# Nanobody design against a Pyrobaculum nucleotidyltransferase domain protein

Target sequence: MECREVVPGVLKLMECLKGRLGNFSALLTGSWARGESRGALSDVDVLIFAKPDPKAELCCWGLPYECDLIFVEPEKTRRLLEAGFIALLEGLWHGIWICRDEAASAVESAWRSFLAEHEVVRKGDYWVIRKRGRQPYNLAPG

Starting nanobody, numbered sequentially along its chain: QVQLVESGGGLVQAGGSLRLSCAASGSLIFVIKMGWYRQAPGKQRELVAAILMYGFILYADSVKGRFTLSRDNAKNTVYLQMNSLKPEDTAVYYCNVKQFGRYWGQGTQVTVSS

Computed backbone of the complex, before any changes:
Amino acid sequence: MECREVVPGVLKLMECLKGRLGNFSALLTGSWARGESRGALSDVDVLIFAKPDPKAELCCWGLPYECDLIFVEPEKTRRLLEAGFIALLEGLWHGIWICRDEAASAVESAWRSFLAEHEVVRKGDYWVIRKRGRQPYNLAPG
Amino acid sequence: QVQLVESGGGLVQAGGSLRLSCAASGSLIFVIKMGWYRQAPGKQRELVAAILMYGFILYADSVKGRFTLSRDNAKNTVYLQMNSLKPEDTAVYYCNVKQFGRYWGQGTQVTVSS
């Protein structure tokens, strides 16, 4: 598992998570990933590609920032994208890998397949998505 | 796009109980976390209890065994039952929903007198 300090102090969070999850892939998302962070006022949002562990959220407690962990089982990536899981869409569009294990390649492959089958456009505060040959639909962030 | 309405705060003697309610309305899709934070004067806001994605419920160590979080899915409402209250529980309690963005209620004051 290869990790990078893409946000100050994030490797402390990853080390706590490694103790609970073993190897995993982690993708920074949210305002930090979009370059819109205002420092300490911004949450650190992380997609974790692993089986859910409810106690992993404890790794966010005691950090100098609010953080949220969003679990996605790697094999469900495509299904969740098609169901309109905006947090996953945002993460794959703007996200920056913090840690990579073998799940990251499978997730990226599912993402490329999704983009091959859909036209995806961000329009300000919402997304317009159309499966090729079908009518578009909108997903609003937040 | 999401509105949160809190109720149930107030003044109570130590050892007493309160029940907080948070009704969520608006576009609630793929909710990641829904629950309660609190902030005492001069302190950072801290998580108290939350229902996570997939239905797991998490409590801060300081409230385990005394507070119970529950949800009425039909009403998109979460409840925080607070028993055995201590003066240290005095804070403004905020309802929070995280889906893509984060939404906060206005806060409800809980004051526990000794």

Every structure and binding effect described here is computed, not measured.

## The CDR loops and the target's acidic patch

Step 1. What happens with Y to G at binder position 54 and R to S at 102?

Result: The variant heavily underperforms the starting design, our reference, in silico. Y54 in CDR2 rests on target P52 and hydrogen-bonds to the F71 backbone, while R102 in CDR3 forms salt bridges with target D43 and D68. Ring and charge disappear together, leaving no reliable pose.

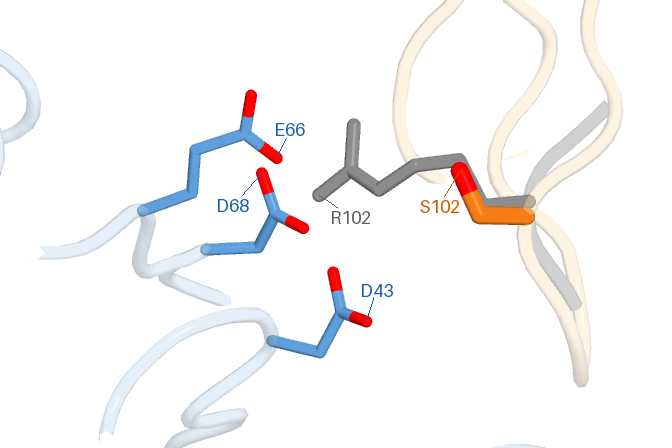
R to S at 102 near target D43, E66 and D68, with the old side chain gray, the new one orange and target residues blue. Each close-up shows one of several predicted models, with close polar atoms joined by dashes; only those that persist from model to model count as bonds in the text.

Step 2. How about F to L at 30 and Y to R at 59?

Result: Binding is predicted to diminish sharply. F30 in CDR1 covers target A83, G84 and F85, whereas Y59 only grazes target W61. Leucine may cover that patch less well, but the variant's placement is too uncertain to tell.

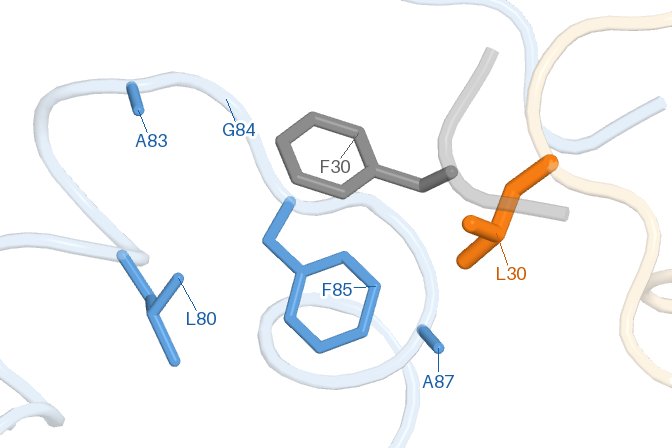
F to L at 30 beside target A83, G84 and F85.

Step 3. What follows from K to L at 33 and K to D at 98?

Result: This pair comes out far behind in the prediction. K33 pairs with target E57 and D68, and K98 with target D43, D45 and D68. No dependable pose emerges, plausibly because both positive charges go and the aspartate faces like charges.

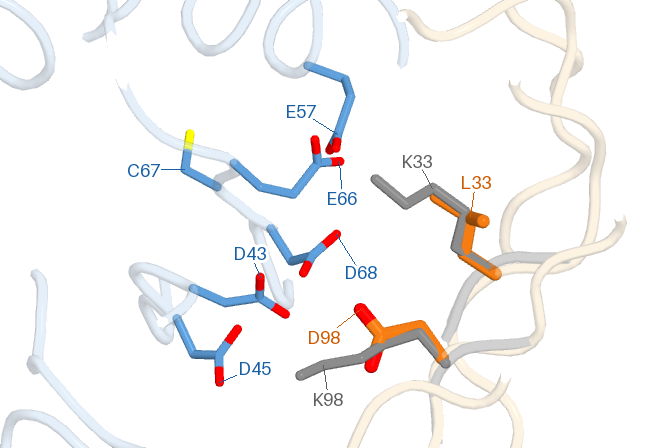
Changes at 33 and 98, overlaid on the reference pose near target D45, E57 and D68.

Step 4. And I to L at 32 with K to Y at 33?

Result: In silico, the variant underperforms by a wide margin and cannot be placed reliably. Leucine reshapes the side chain lying against target I70, and tyrosine cannot form K33's salt bridges. Either could contribute.

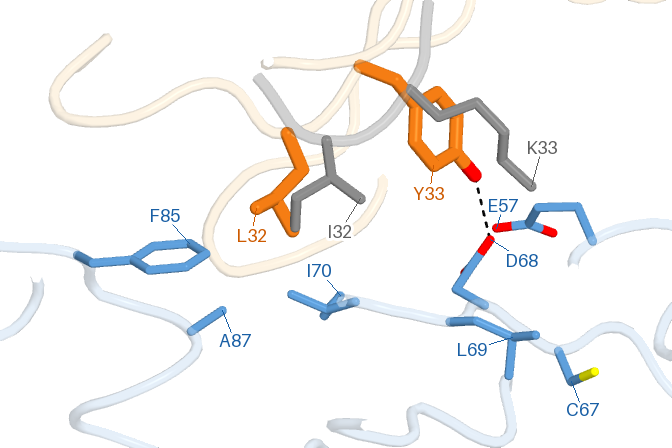
I to L at 32 and K to Y at 33 near target E57, D68 and I70.

## The hydrophobic patch and the target's tail

Step 5. What do F to Y at 30 and I to S at 32 do?

Result: They are predicted to diminish binding greatly. Both put hydroxyls where nonpolar side chains meet target F85 and I70. Burying polar groups may be costly, though no trustworthy pose confirms it.

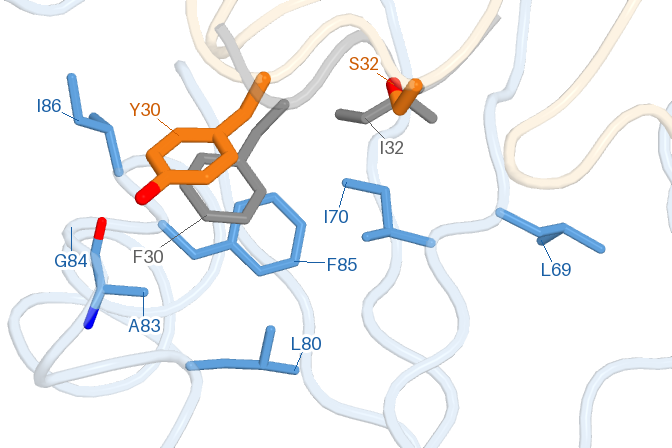
Changes at 30 and 32, overlaid on the reference pose near target I70 and F85.

Step 6. What about F to I at 30, L to Y at 58 and F to R at 100?

Result: The prediction puts this variant far behind, with its position unresolved. Besides F30's contacts, it alters binder L58 against target E57, L58 and W61, and F100 against target I86, E90 and P141. The cause cannot be singled out.

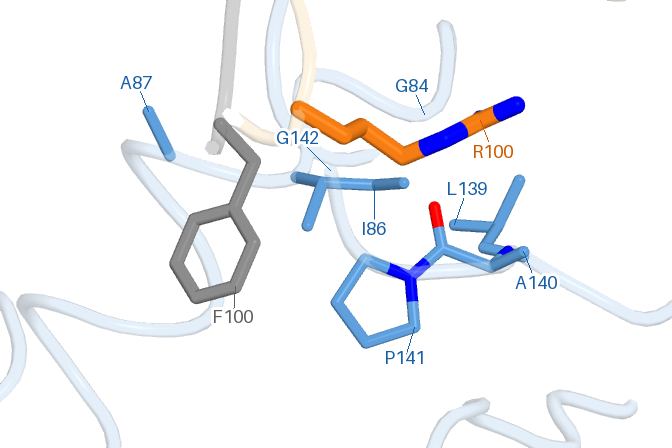
F to R at 100, overlaid on the reference pose near target I86, A87 and P141.

Step 7. How do Y to F at 54, Y to N at 59 and R to D at 102 fare?

Result: They underperform severely in silico, without a credible pose. Position 54 keeps its ring but loses its hydroxyl, and 59 had little contact. Repulsion between D102 and target D43 and D68 is a likely contributor.

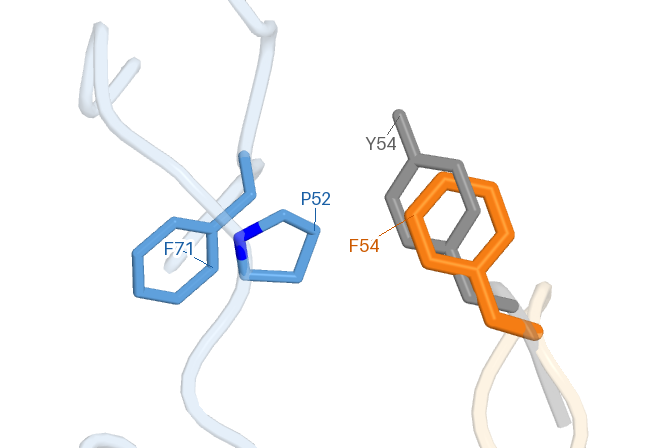
Y to F at 54, overlaid on the reference pose near target P52 and F71.

Step 8. What comes of R to L at 102 and Y to F at 103?

Result: A large drop in binding is predicted. Y103 hydrogen-bonds to the backbone of G142, at the target's tail. The new pose is uncertain, but leucine cannot replace R102's salt bridges, which may explain the drop.

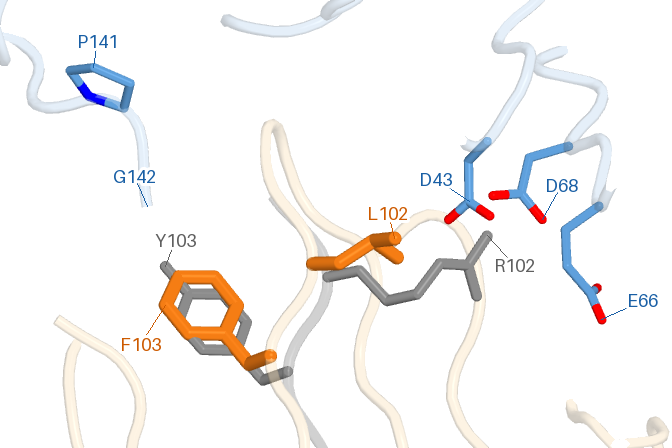
R to L at 102 and Y to F at 103 near target D43, D68 and G142.

Step 9. What about I to R at 29 and Q to K at 99?

Result: The pair outperforms the start in silico and becomes the reference. I29 has no lasting contact, whereas R29 hydrogen-bonds to the target A83 backbone. K99 keeps the backbone bond to target G142 and also presses against it. Either addition could help.

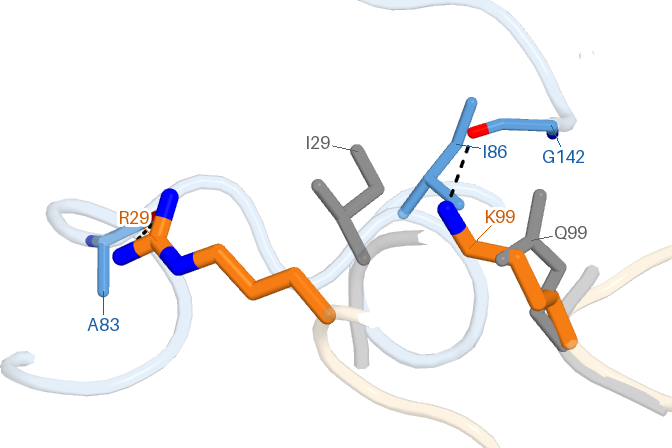
I to R at 29 and Q to K at 99 near target A83 and G142.

Step 10. How does F to L at 30 do alongside Y to I at 59?

Result: It comes out behind in the prediction. L30 still meets target F85 but loses A83 and G84, suggesting that the broad ring fits better. I59 also loses the faint touch on target W61, and Y103 no longer lies against target G142.

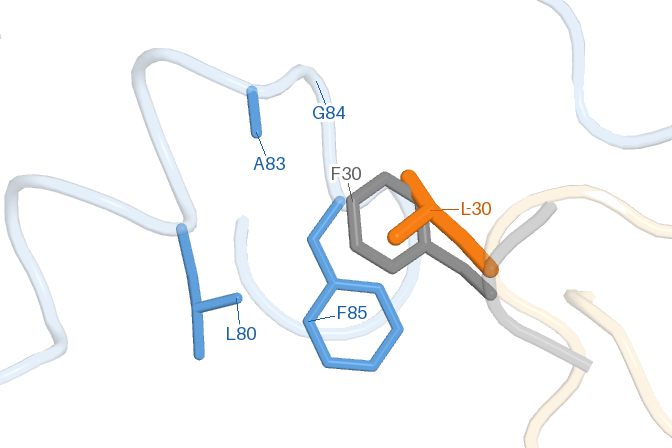
F to L at 30 beside target L80, A83, G84 and F85.

## CDR2 and the surrounding loops

Step 11. What happens with F to H at 56 and R to K at 102?

Result: Predicted binding is essentially unchanged, and the reference stays. H56 rests on target P54 as phenylalanine did. K102 keeps salt bridges to target D43 and E66 but loses D68, suggesting that positive charge matters more here than arginine's shape.

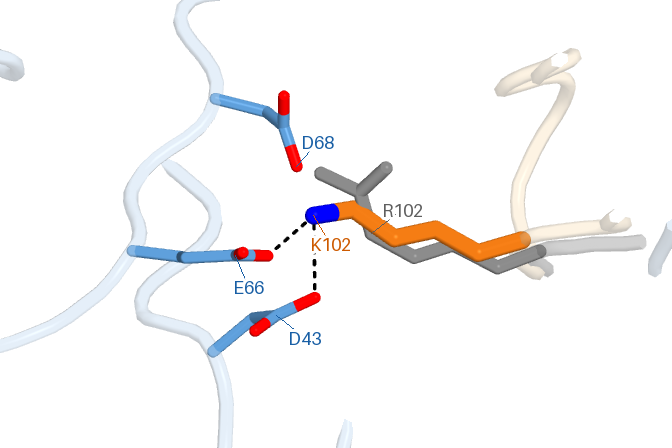
R to K at 102 near target D43, E66 and D68.

Step 12. And Y to M at 54 with F to G at 56?

Result: The variant underperforms in silico. M54 keeps target P52 and trades F71 for P54, while G56 has no side chain to rest on target P54. Aromatic rings often stack well on proline, so either loss may matter.

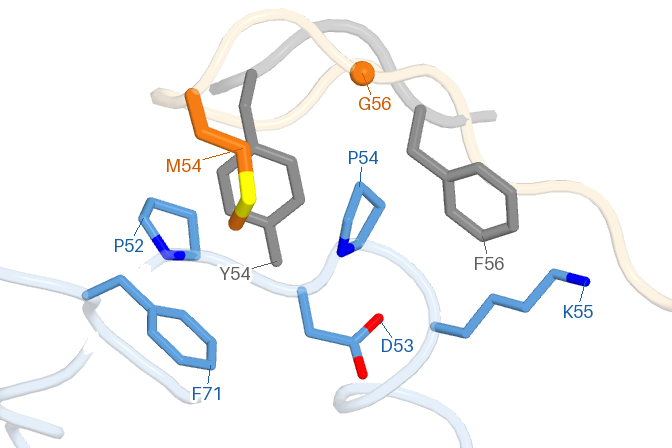
Y to M at 54 and F to G at 56 near target P52, P54 and F71.

Step 13. What follows from S to R at 27, F to A at 30 and F to K at 56?

Result: These changes are predicted to diminish binding drastically, and no convincing pose remains. S27 has no regular contact, so removing the rings against target F85 and P54 seems the likelier cause.

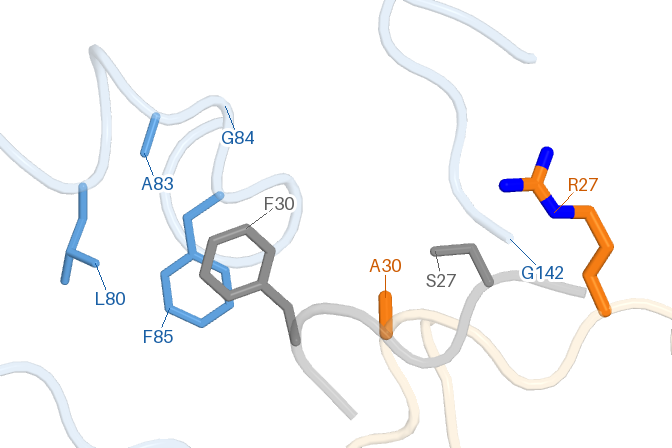
S to R at 27 and F to A at 30 near target A83, F85 and G142.

Step 14. What do M to Q at 53 and F to A at 100 do?

Result: They come out ahead in the prediction and enter the reference. M53 has no persistent contact by now, whereas Q53 lies against target F71 and hydrogen-bonds to its backbone. F100 touches target G30, A87, E90 and P141, while the smaller A100 sits on I86 and A87. Binder I32 also reaches target F85. The new bond, a closer fit or both may be responsible.

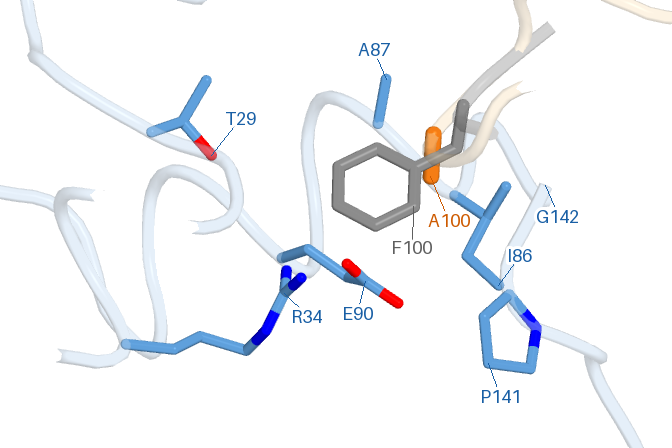
F to A at 100 near target I86, A87, E90 and P141.

Step 15. How about K to N at 33, Y to F at 54 and Y to D at 103?

Result: The variant is level in silico and is not kept. N33 swaps salt bridges to target E57, E66 and D68 for a hydrogen bond to D68. F54 keeps target P52 and adds F71, while D103 mostly leaves the tail. New backbone bonds from binder A100 and G101 to target P141 may offset the losses.

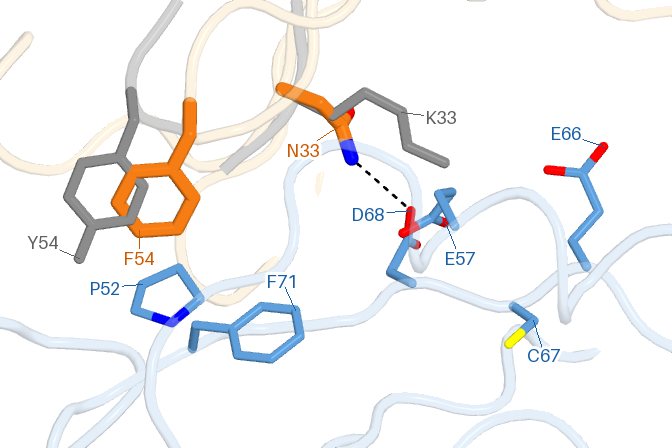
K to N at 33 and Y to F at 54 near target P52, E57, D68 and F71.

Step 16. What comes of G to D at 55, F to Y at 56 and G to L at 101?

Result: Together they are predicted to boost binding, and they join the reference. Y56 keeps target P54 and adds K55. G101 only brushes target G142, whereas L101 rests on it and forms a backbone-to-backbone hydrogen bond. Position 55 makes no stable contact either way, so contacts reveal no role for it.

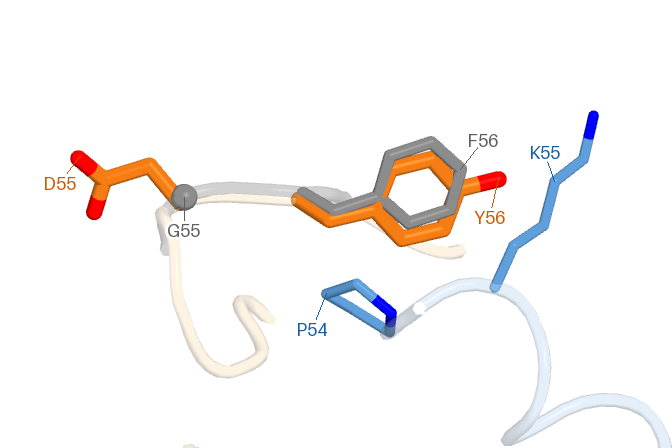
G to D at 55 and F to Y at 56 near target P54 and K55.

## The acidic strands and nearby helix

Step 17. What about L to D at 52 and K to N at 98?

Result: The pair falls far behind in the prediction. L52 lies against target P54 and E57, but D52 scarcely reaches P54 and may be repelled by E57. N98 hydrogen-bonds to target D68 but loses the D45 salt bridge, which binder R102 picks up. Q53 also loses target F71.

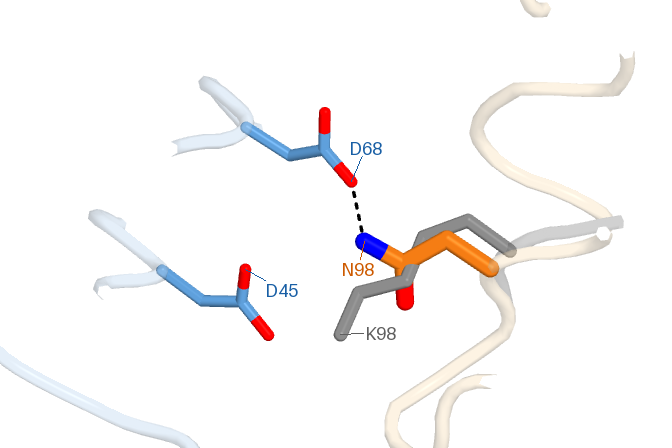
K to N at 98 near target D45 and D68.

Step 18. How do K to R at 33 and K to F at 98 fare?

Result: They underperform in silico. R33 preserves the salt bridges to target E57 and D68. F98 lies against target D45, D68 and I70 without balancing the acidic charges, a plausible cost even though binder R102 now pairs with D45.

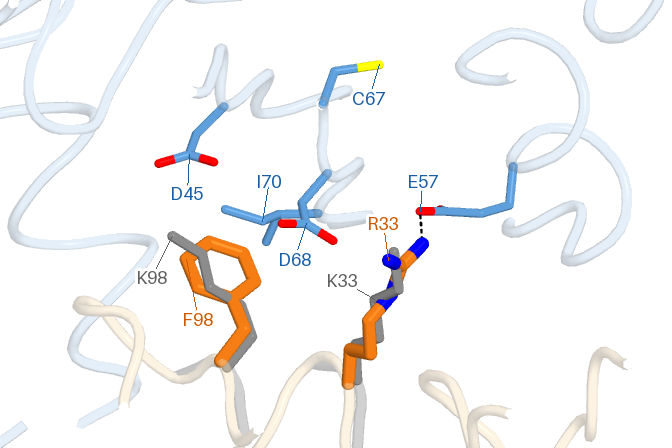
K to R at 33 and K to F at 98 near target D45, E57, D68 and I70.

## What the target wants

The best design carries the changes from steps 9, 14 and 16 and far outperforms the start in silico, with a confidently modelled interface.

Final sequence: QVQLVESGGGLVQAGGSLRLSCAASGSLRFVIKMGWYRQAPGKQRELVAAILQYDYILYADSVKGRFTLSRDNAKNTVYLQMNSLKPEDTAVYYCNVKKALRYWGQGTQVTVSS

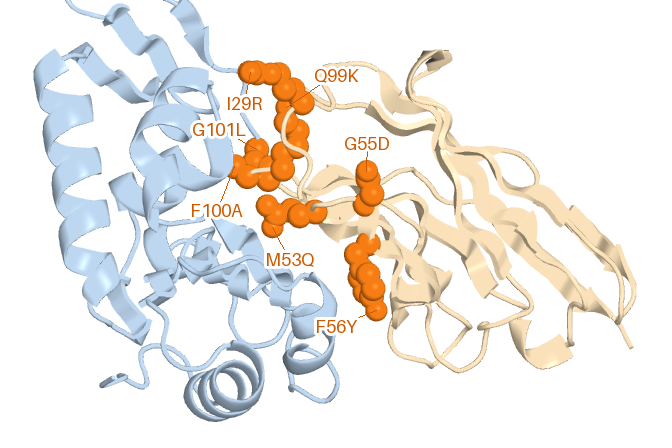
The final complex, target pale blue and binder pale orange, with changed side chains as orange spheres.

Because changes came in groups, individual preferences are inferences. The predictions favor positive side chains at binder positions 98 and 102, facing target D43, D45 and D68. Lysine at 33 complements target E57 and D68, though asparagine is tolerated in one combination.

They also favor F30 and I32 on the nonpolar surface around target I70 and F85, rings at 54 and 56 against target P52 and P54, and leucines at 52 and 58 along the adjoining helix. R29 and Q53 supply hydrogen bonds to the target backbone, while a small A100 with K99, L101 and Y103 holds the tail.

The predictions argue against removing or reversing the charge at 98 or 102, replacing F30, stripping the rings from CDR2, or placing an acid at 52.